# Shaping a minibinder to the strand and helices of a CopG domain

The surface this binder covers consists of an extended strand near the target's N-terminus and neighbouring patches of helix. The target is a ribbon-helix-helix CopG domain-containing protein from Bacillota, and the minibinder has 67 residues.

Target sequence: MSQVKRIMISLPDSLLAEADGIAAAEQLNRSEFIREAMKLYIAERKKRLLREQMKKGYVEMAKINLALAVEHHRLEAEAVRICEKPVPEVK

Starting binder: SPHISPSGAEVEIDPDVDENGTTLTVVTVLKGKNVVLGIVETPKGYDAEAEAAEAEERAIAIVDAMN

This is the structural model for those sequences.
Amino acid sequence: MSQVKRIMISLPDSLLAEADGIAAAEQLNRSEFIREAMKLYIAERKKRLLREQMKKGYVEMAKINLALAVEHHRLEAEAVRICEKPVPEVK
Amino acid sequence: SPHISPSGAEVEIDPDVDENGTTLTVVTVLKGKNVVLGIVETPKGYDAEAEAAEAEERAIAIVDAMN
Repeated sequence: MSQVKRIMISLPDSLLAEADGIAAAEQLNRSEFIREAMKLYIAERKKRLLREQMKKGYVEMAKINLALAVEHHRLEAEAVRICEKPVPEVK
Repeated sequence: SPHISPSGAEVEIDPDVDENGTTLTVVTVLKGKNVVLGIVETPKGYDAEAEAAEAEERAIAIVDAMN
């Protein structure tokens, strides 16, 4: 079931130096720091994805509401025509 | 602990074991201005030190090729 998983990442030494500085200030070793940084970044990306999905849903709802409004206007116009009865002219 | 590879790369190995016994090992290989991280997730029951050694070898080869 469980497997060894391996990835290789290259980065500039300056980025590593910044990461080490923060890790030392937080009393974390490099592995602990990377684990926490990944958790934080993933959480922030999930928040962004949720916001985009809500935005997409809002746009889709707006399209649905527009279509319903257009159809409602058509039905109202048709109902008005139906309710308009010619008044017979008397003679 | 840090050490130097035969090719002159600086190597550091940083393991962290989680609550499930899974080890996350970050193998850092630095040569010149290039860093290669070999990140290895080793489940309980596997040899995390052996896996880290494999990641180190691969990371050294990569950083050496970057020159």

The binder's fourth strand pairs backbone to backbone with target Lys5, Ile7, Ile9 and Leu11. Its helix lies over the other face of that target strand, where Arg6 and Met8 project, while its second and third strands meet the helical stretch from target Arg30 to Arg35.

All structures and outcomes here are computed, with the effect of each change inferred from a prediction of the interface rather than from an experiment. Each candidate alters the parent sequence, meaning the best design so far, and is compared with it. Changes always refer to binder residues.

## The paired strand and its surroundings

The first candidate carries p.Leu37Thr, and its predicted affinity is lower. In the parent, binder Leu37 sits in the fourth strand, forming a backbone hydrogen bond with target Ile9 and resting its side chain against Leu11. With threonine, the binder has no reliably predicted placement. Threonine is generally comfortable in strands, but it may be too short and polar for these hydrophobic neighbours.

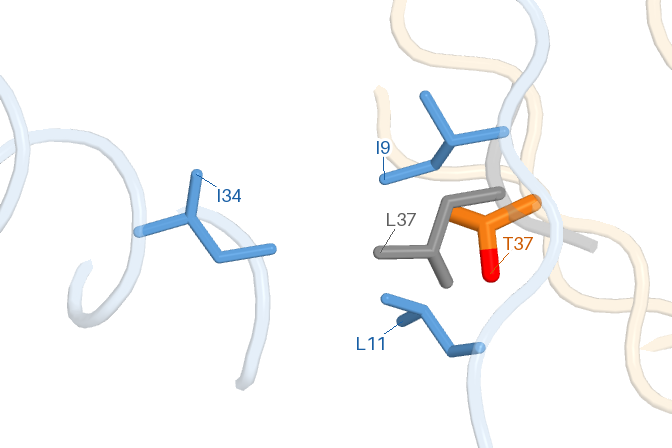
The p.Leu37Thr change beside target Ile9, Leu11 and Ile34, with the old side chain in gray, the new one in orange and target residues in blue. In every panel, a dashed line is a polar contact in that particular model; only those that persist from model to model count as bonds in the text.

With p.Asp14Ala, in the second strand, predicted binding is essentially unchanged. The aspartate lies against target Arg30 and forms a salt bridge with it. Alanine gives up both contacts but retains a hydrogen bond to Ser31 involving the backbone. The bridge seems dispensable, perhaps because binder Glu12 also pairs with Arg30. The parent sequence stays.

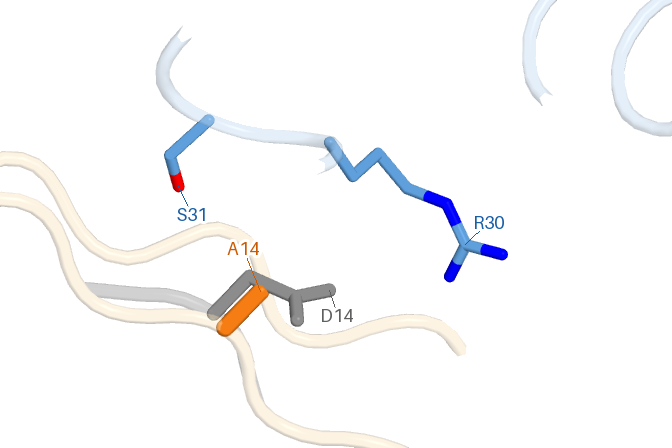
The p.Asp14Ala change with target Arg30 and Ser31.

The loop change p.Lys33His leaves computed binding about level. Binder Lys33 makes a backbone hydrogen bond with target Asp13. Histidine preserves it and adds another hydrogen bond and some packing against the same residue. The added contacts bring no clear benefit, and the change is not kept.

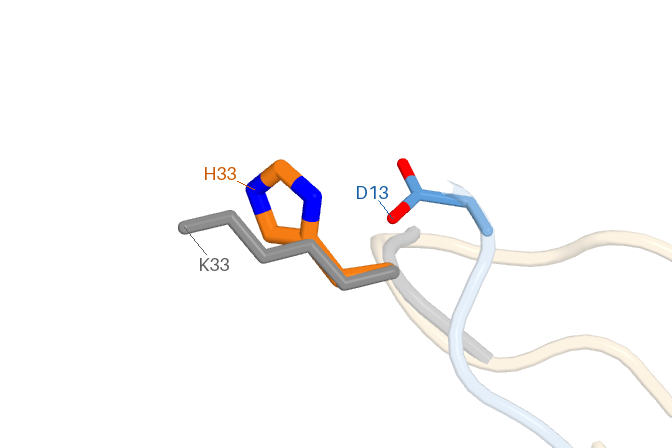
The p.Lys33His change next to target Asp13.

Combining p.Leu37Tyr and p.Gly38Phe sharply reduces predicted binding. In the parent, Leu37 meets target Ile9 and Leu11, while Gly38 only grazes Ile7 and Met8. The candidate yields no dependable binding arrangement. Adjacent aromatic rings could crowd the paired strands, although the loss cannot be assigned to either change.

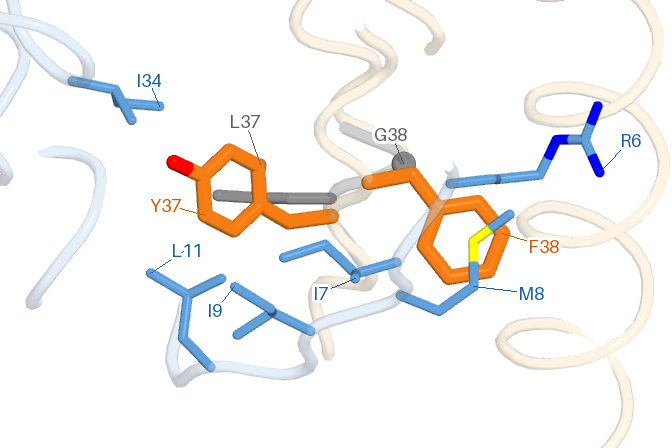
The p.Leu37Tyr and p.Gly38Phe candidate laid onto the parent's pose, with target Arg6, Ile7, Met8, Ile9, Leu11 and Ile34.

For p.Leu37Lys, predicted affinity is far lower. Again, no trustworthy pose replaces the one in which leucine contacts target Leu11. Lysine is long and flexible, but it ends in a positive charge that is probably costly to bury among hydrocarbon side chains. Leucine remains in the parent sequence.

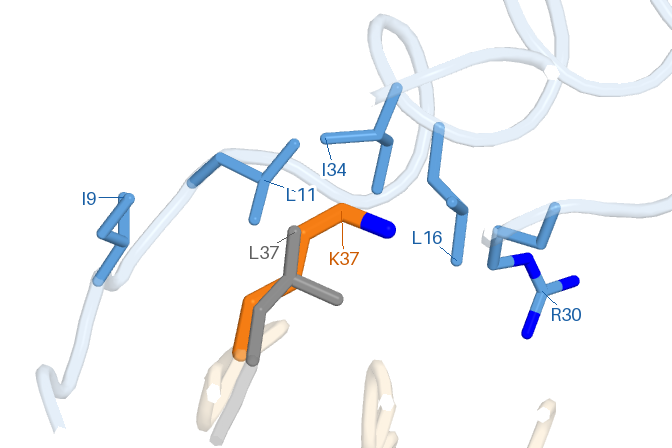
The p.Leu37Lys candidate superimposed on the parent's pose, with target Ile9, Leu11, Leu16, Arg30 and Ile34.

The next candidate pairs p.Asp16Ser with p.Leu37Met, and computed binding goes up. Binder Asp16, in the second strand, forms a salt bridge with target Arg35 but also sits close to the like-charged Glu32. Serine trades that charge for hydrogen bonds with Ser31 and Arg35. Binder Met37 maintains the strand pairing and extends the packing from target Leu11 to Ile9 and Ile34.

Elsewhere, the binder loses its hydrogen bonds from Asp14 to target Ser31 and from Lys33 to target Asp13, along with the contact between Met66 and target Ser10. Relief of repulsion and fuller packing are both plausible contributors, which this comparison cannot separate. The candidate becomes the parent sequence.

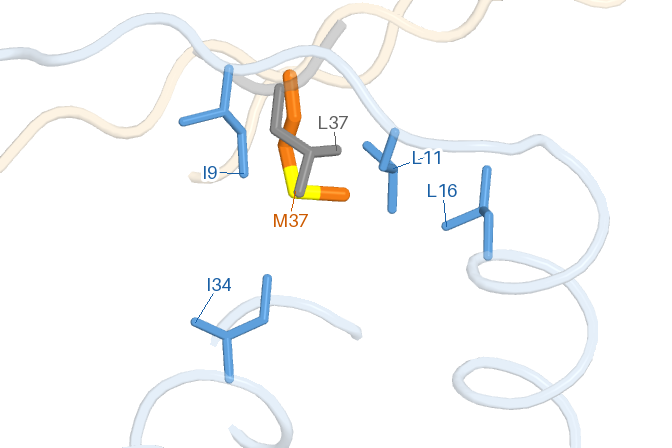
The p.Leu37Met change among target Ile9, Leu11, Leu16 and Ile34.

## Around target Ser31, Arg35 and Met8

Predicted binding is reduced when p.Ser16Thr accompanies p.Val36Phe. Threonine rests against target Ser31 and Glu32 without serine's hydrogen bonds, and a salt bridge between binder Asp18 and target Arg35 disappears. In the fourth strand, Val36 only brushes target Ile9 and Ser10, whereas phenylalanine packs against Met8 and Ser10. The lost polar contacts may outweigh the new packing, though neither change is tested alone.

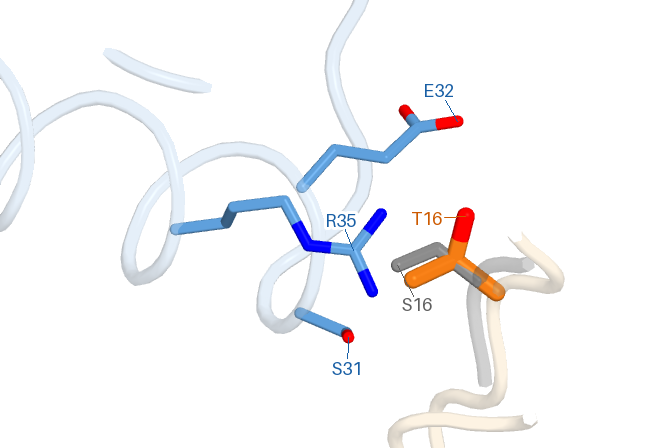
The p.Ser16Thr change with target Ser31, Glu32 and Arg35.

In the binder's helix, p.Arg58His and p.Ile62Val together make little difference to predicted affinity. Both original residues lean on target Met8. Histidine all but loses that contact, valine retains it, and binder Val36 now reaches Met8 too. This patch appears to tolerate some redistribution of its packing. Neither change is carried forward.

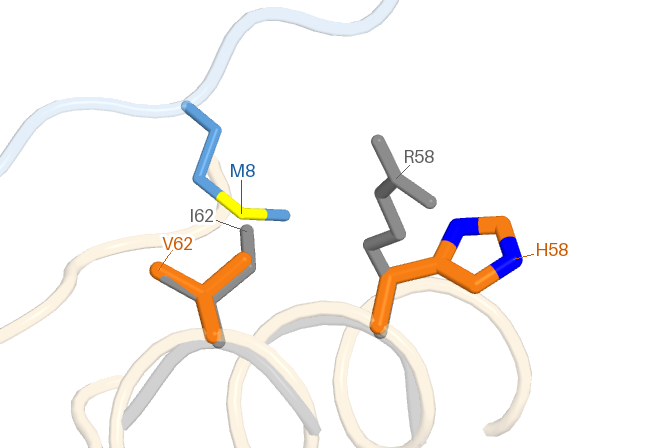
The p.Arg58His and p.Ile62Val changes around target Met8.

A candidate with p.Ser16Ile and p.Leu24Ile has lower predicted affinity. Binder Ile16 touches target Ser31 and Glu32 but has no hydroxyl to stand in for serine's. In the third strand, Leu24 hydrogen-bonds to target Ser31 through a backbone contact and lies against Arg35, while Ile24 scarcely reaches either. Binder Asp18 loses its bridge to Arg35, and binder Pro15 its hydrogen bond with target Asn29. Either branched side chain could be unsettling this polar patch.

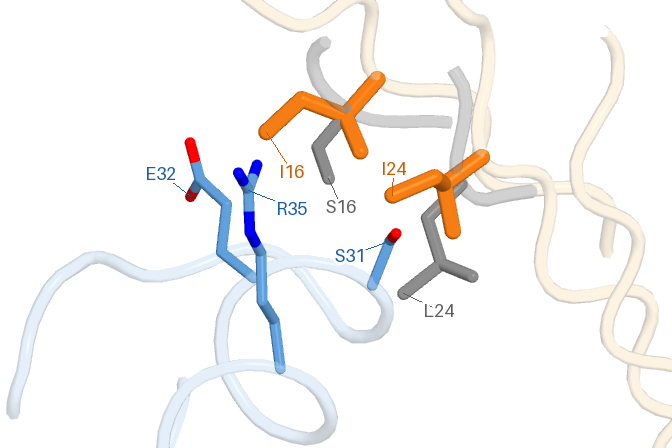
The p.Ser16Ile and p.Leu24Ile changes with target Ser31, Glu32 and Arg35.

## Along the binder's fourth strand

Computed binding falls steeply with p.Ile39Asn. Binder Ile39 both pairs with the backbone of target Ile7 and packs against that residue, and the asparagine candidate cannot be placed with confidence. Asparagine is polar and less inclined to form strands, so it probably undermines the packing and the backbone geometry together.

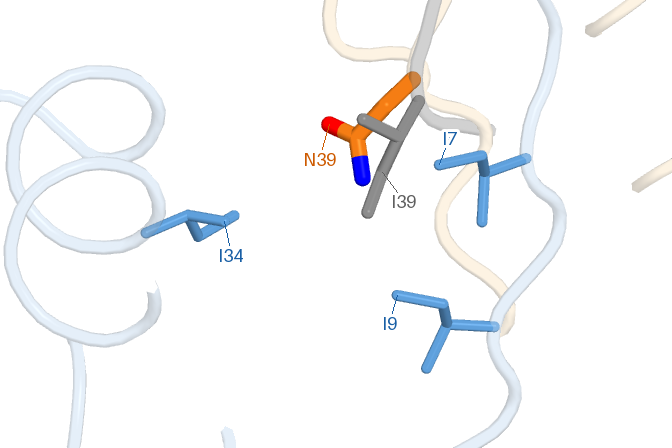
The p.Ile39Asn change near target Ile7, Ile9 and Ile34.

Introducing p.Asp18Glu and p.Val40Tyr lowers predicted affinity. Glutamate, in the second strand, preserves the salt bridge with target Arg35 and adds packing there. Tyrosine keeps valine's contact with target Arg6 and also reaches Met8. However, binder Ile39 no longer packs against target Ile7, and hydrogen bonds from binder Pro15 to Asn29 and from binder Ser16 to Ser31 are lost. The larger side chains may gain their contacts by displacing more useful ones.

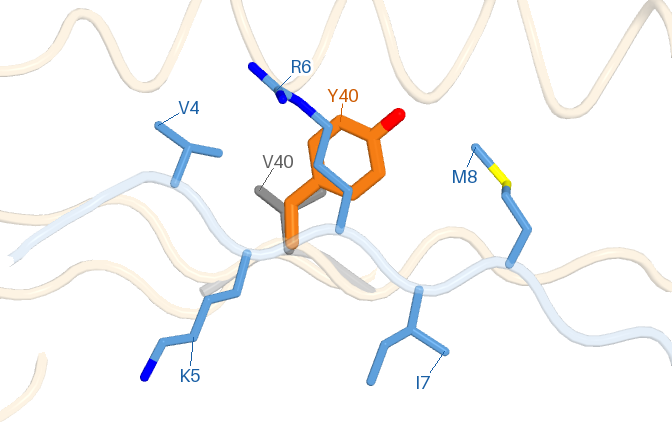
The p.Val40Tyr change with target Val4, Lys5, Arg6, Ile7 and Met8.

The reversion p.Met37Leu makes computed binding go down. Leucine keeps the backbone bond to target Ile9 and the contact with Leu11, but gives up methionine's packing against Ile9 and Ile34. Because binder Ser16 stays in place, this candidate isolates a contribution from Met37. The site seems to suit a long, unbranched, uncharged side chain, which also fits the results for threonine, lysine and the tyrosine-containing pair. Methionine stays.

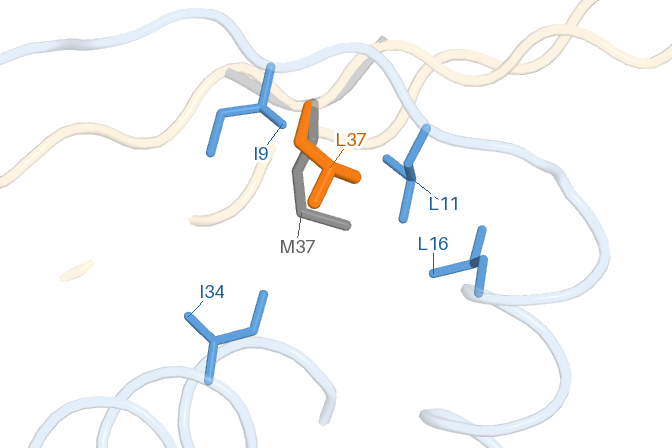
The p.Met37Leu change among target Ile9, Leu11, Leu16 and Ile34.

With p.Glu41Ile, predicted binding is improved. Both residues make the same backbone hydrogen bond with target Lys5, and the only other difference is that binder Val40 stops packing against target Arg6. The contacts do not explain the gain. Isoleucine's preference for strands might steady the pairing, but that is conjecture. Ile41 joins the parent sequence.

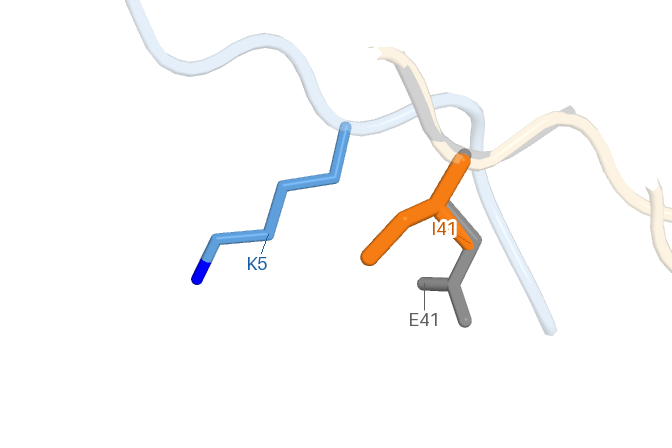
The p.Glu41Ile change opposite target Lys5.

## The helical patch and the Arg6–Met8 face

Predicted affinity drops with p.Ser16Asn. Binder Ser16 hydrogen-bonds with both target Ser31 and Arg35, whereas asparagine holds only Arg35. Binder Pro15 also loses its bond with target Asn29, although binder Lys33 regains its backbone bond to target Asp13. Taken with the aspartate, threonine and isoleucine designs, this suggests that polarity alone is insufficient and that serine's compact hydroxyl fits the geometry particularly well.

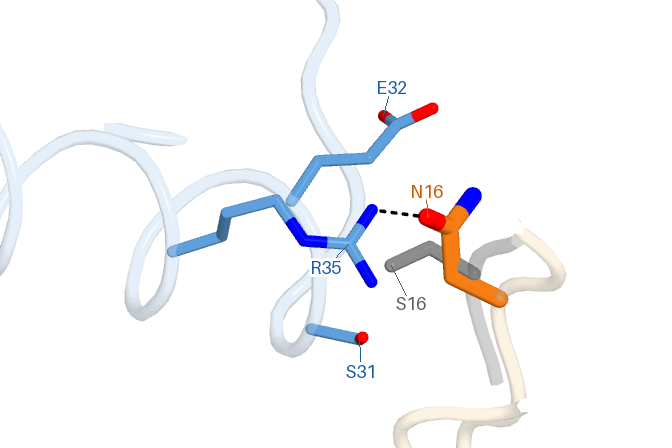
The p.Ser16Asn change with target Ser31, Glu32 and Arg35.

After p.Ile62Leu, computed binding is much the same. Leucine packs against target Met8 just as isoleucine does, and as valine did earlier. This helix position seems to accept several aliphatic shapes. The parent keeps Ile62.

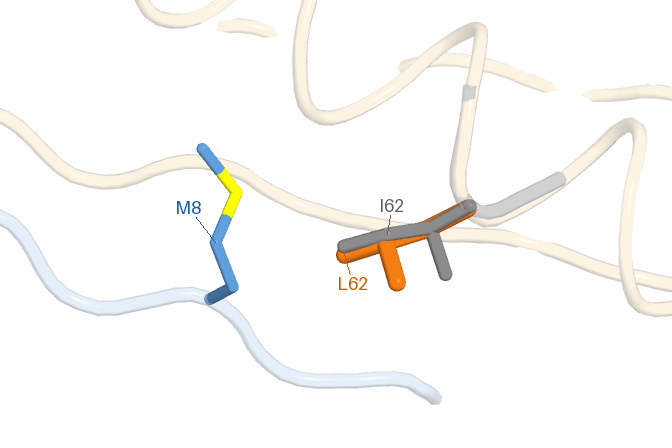
The p.Ile62Leu change beside target Met8.

On its own, p.Leu24Ile reduces predicted binding. Isoleucine retains the hydrogen bond with target Ser31 but loses leucine's packing against Arg35. Binder Ser16 also loses its backbone-mediated bonds to those residues, and binder Asp18 loses its bridge to Arg35. Leucine may support the long arginine side chain where its polar partners can reach it, a role that isoleucine's branching closer to the backbone serves poorly. Leu24 stays.

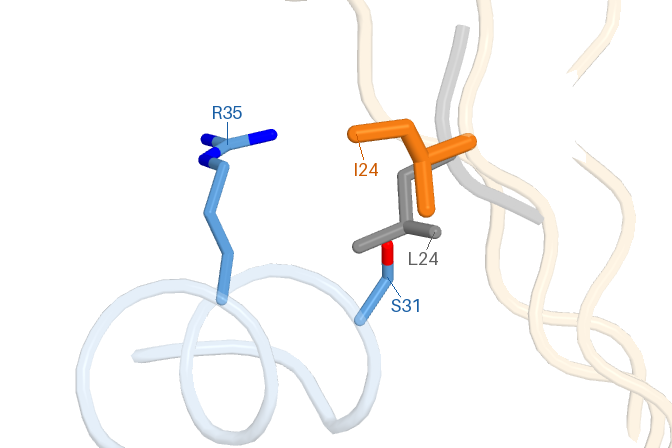
The p.Leu24Ile change with target Ser31 and Arg35.

Together, p.Pro15His and p.Arg58Glu give higher predicted affinity. Histidine, in the second strand, preserves proline's backbone-mediated bond with target Asn29. Glutamate keeps arginine's packing against target Met8 and adds a salt bridge to Arg6, while binder Glu51 loses its own bridge to that residue. Binder Ser16 gains packing against target Ser31 and Glu32, and binder Val40 touches Arg6 again. Reversing a positive charge near Arg6 is an appealing explanation, but His15 may contribute too. Both changes are kept.

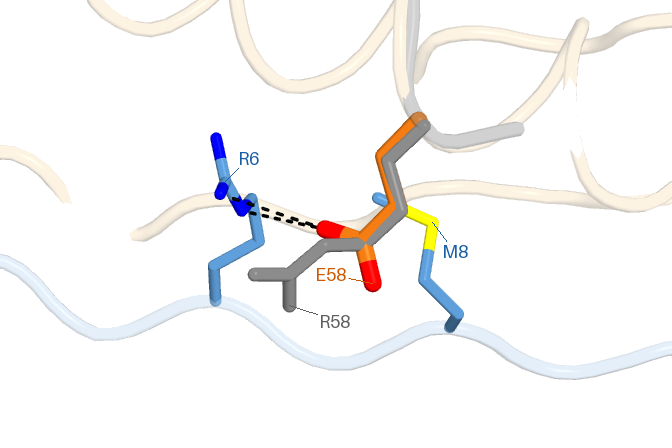
The p.Arg58Glu change with target Arg6 and Met8.

## The assembled interface

That candidate is the best design overall, carrying p.Pro15His, p.Asp16Ser, p.Leu37Met, p.Glu41Ile and p.Arg58Glu. Its predicted binding is far better than that of the starting binder, and its interface is modelled with confidence.

Final binder: SPHISPSGAEVEIDHSVDENGTTLTVVTVLKGKNVVMGIVITPKGYDAEAEAAEAEEEAIAIVDAMN

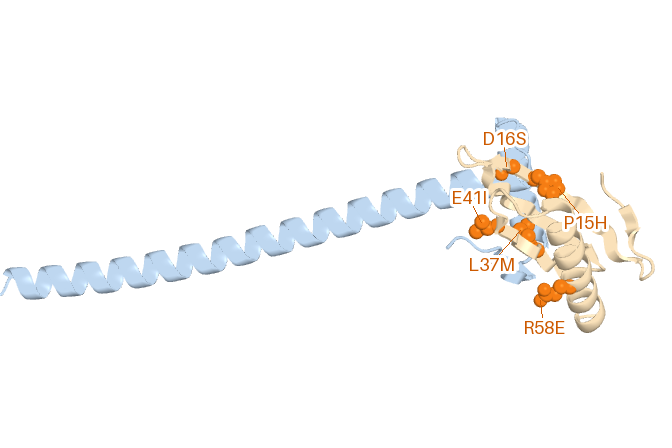
The whole final complex, with the target in pale blue, the binder in pale orange and side chains that differ from the start as orange spheres.

The predictions favor a binder strand that pairs with the target from Lys5 to Leu11 and presents hydrophobic side chains at binder positions 35, 37, 39 and 41. Methionine is preferred at 37, where it reaches target Ile9, Leu11 and Ile34, and isoleucine suits 39 and 41. Polar or charged replacements at 37 and 39 fare poorly, as does the aromatic pair at 37 and 38.

At target Ser31 and Arg35, the predictions favor a small hydroxyl at binder position 16, leucine at 24 and an acidic partner at 18. Candidates with larger side chains at 16, or isoleucine at 24, lose parts of this network and have lower predicted affinity.

Over target Arg6 and Met8, the favored design supplies glutamates at binder positions 54 and 58, although the latter is never tested alone, and an aliphatic residue at 62. Binder positions 14, 33 and 62 tolerate the replacements tried. Above all, the predictions argue against gaining contacts at the expense of the hydrophobic strand pairing or the hydrogen bonds around target Ser31 and Arg35.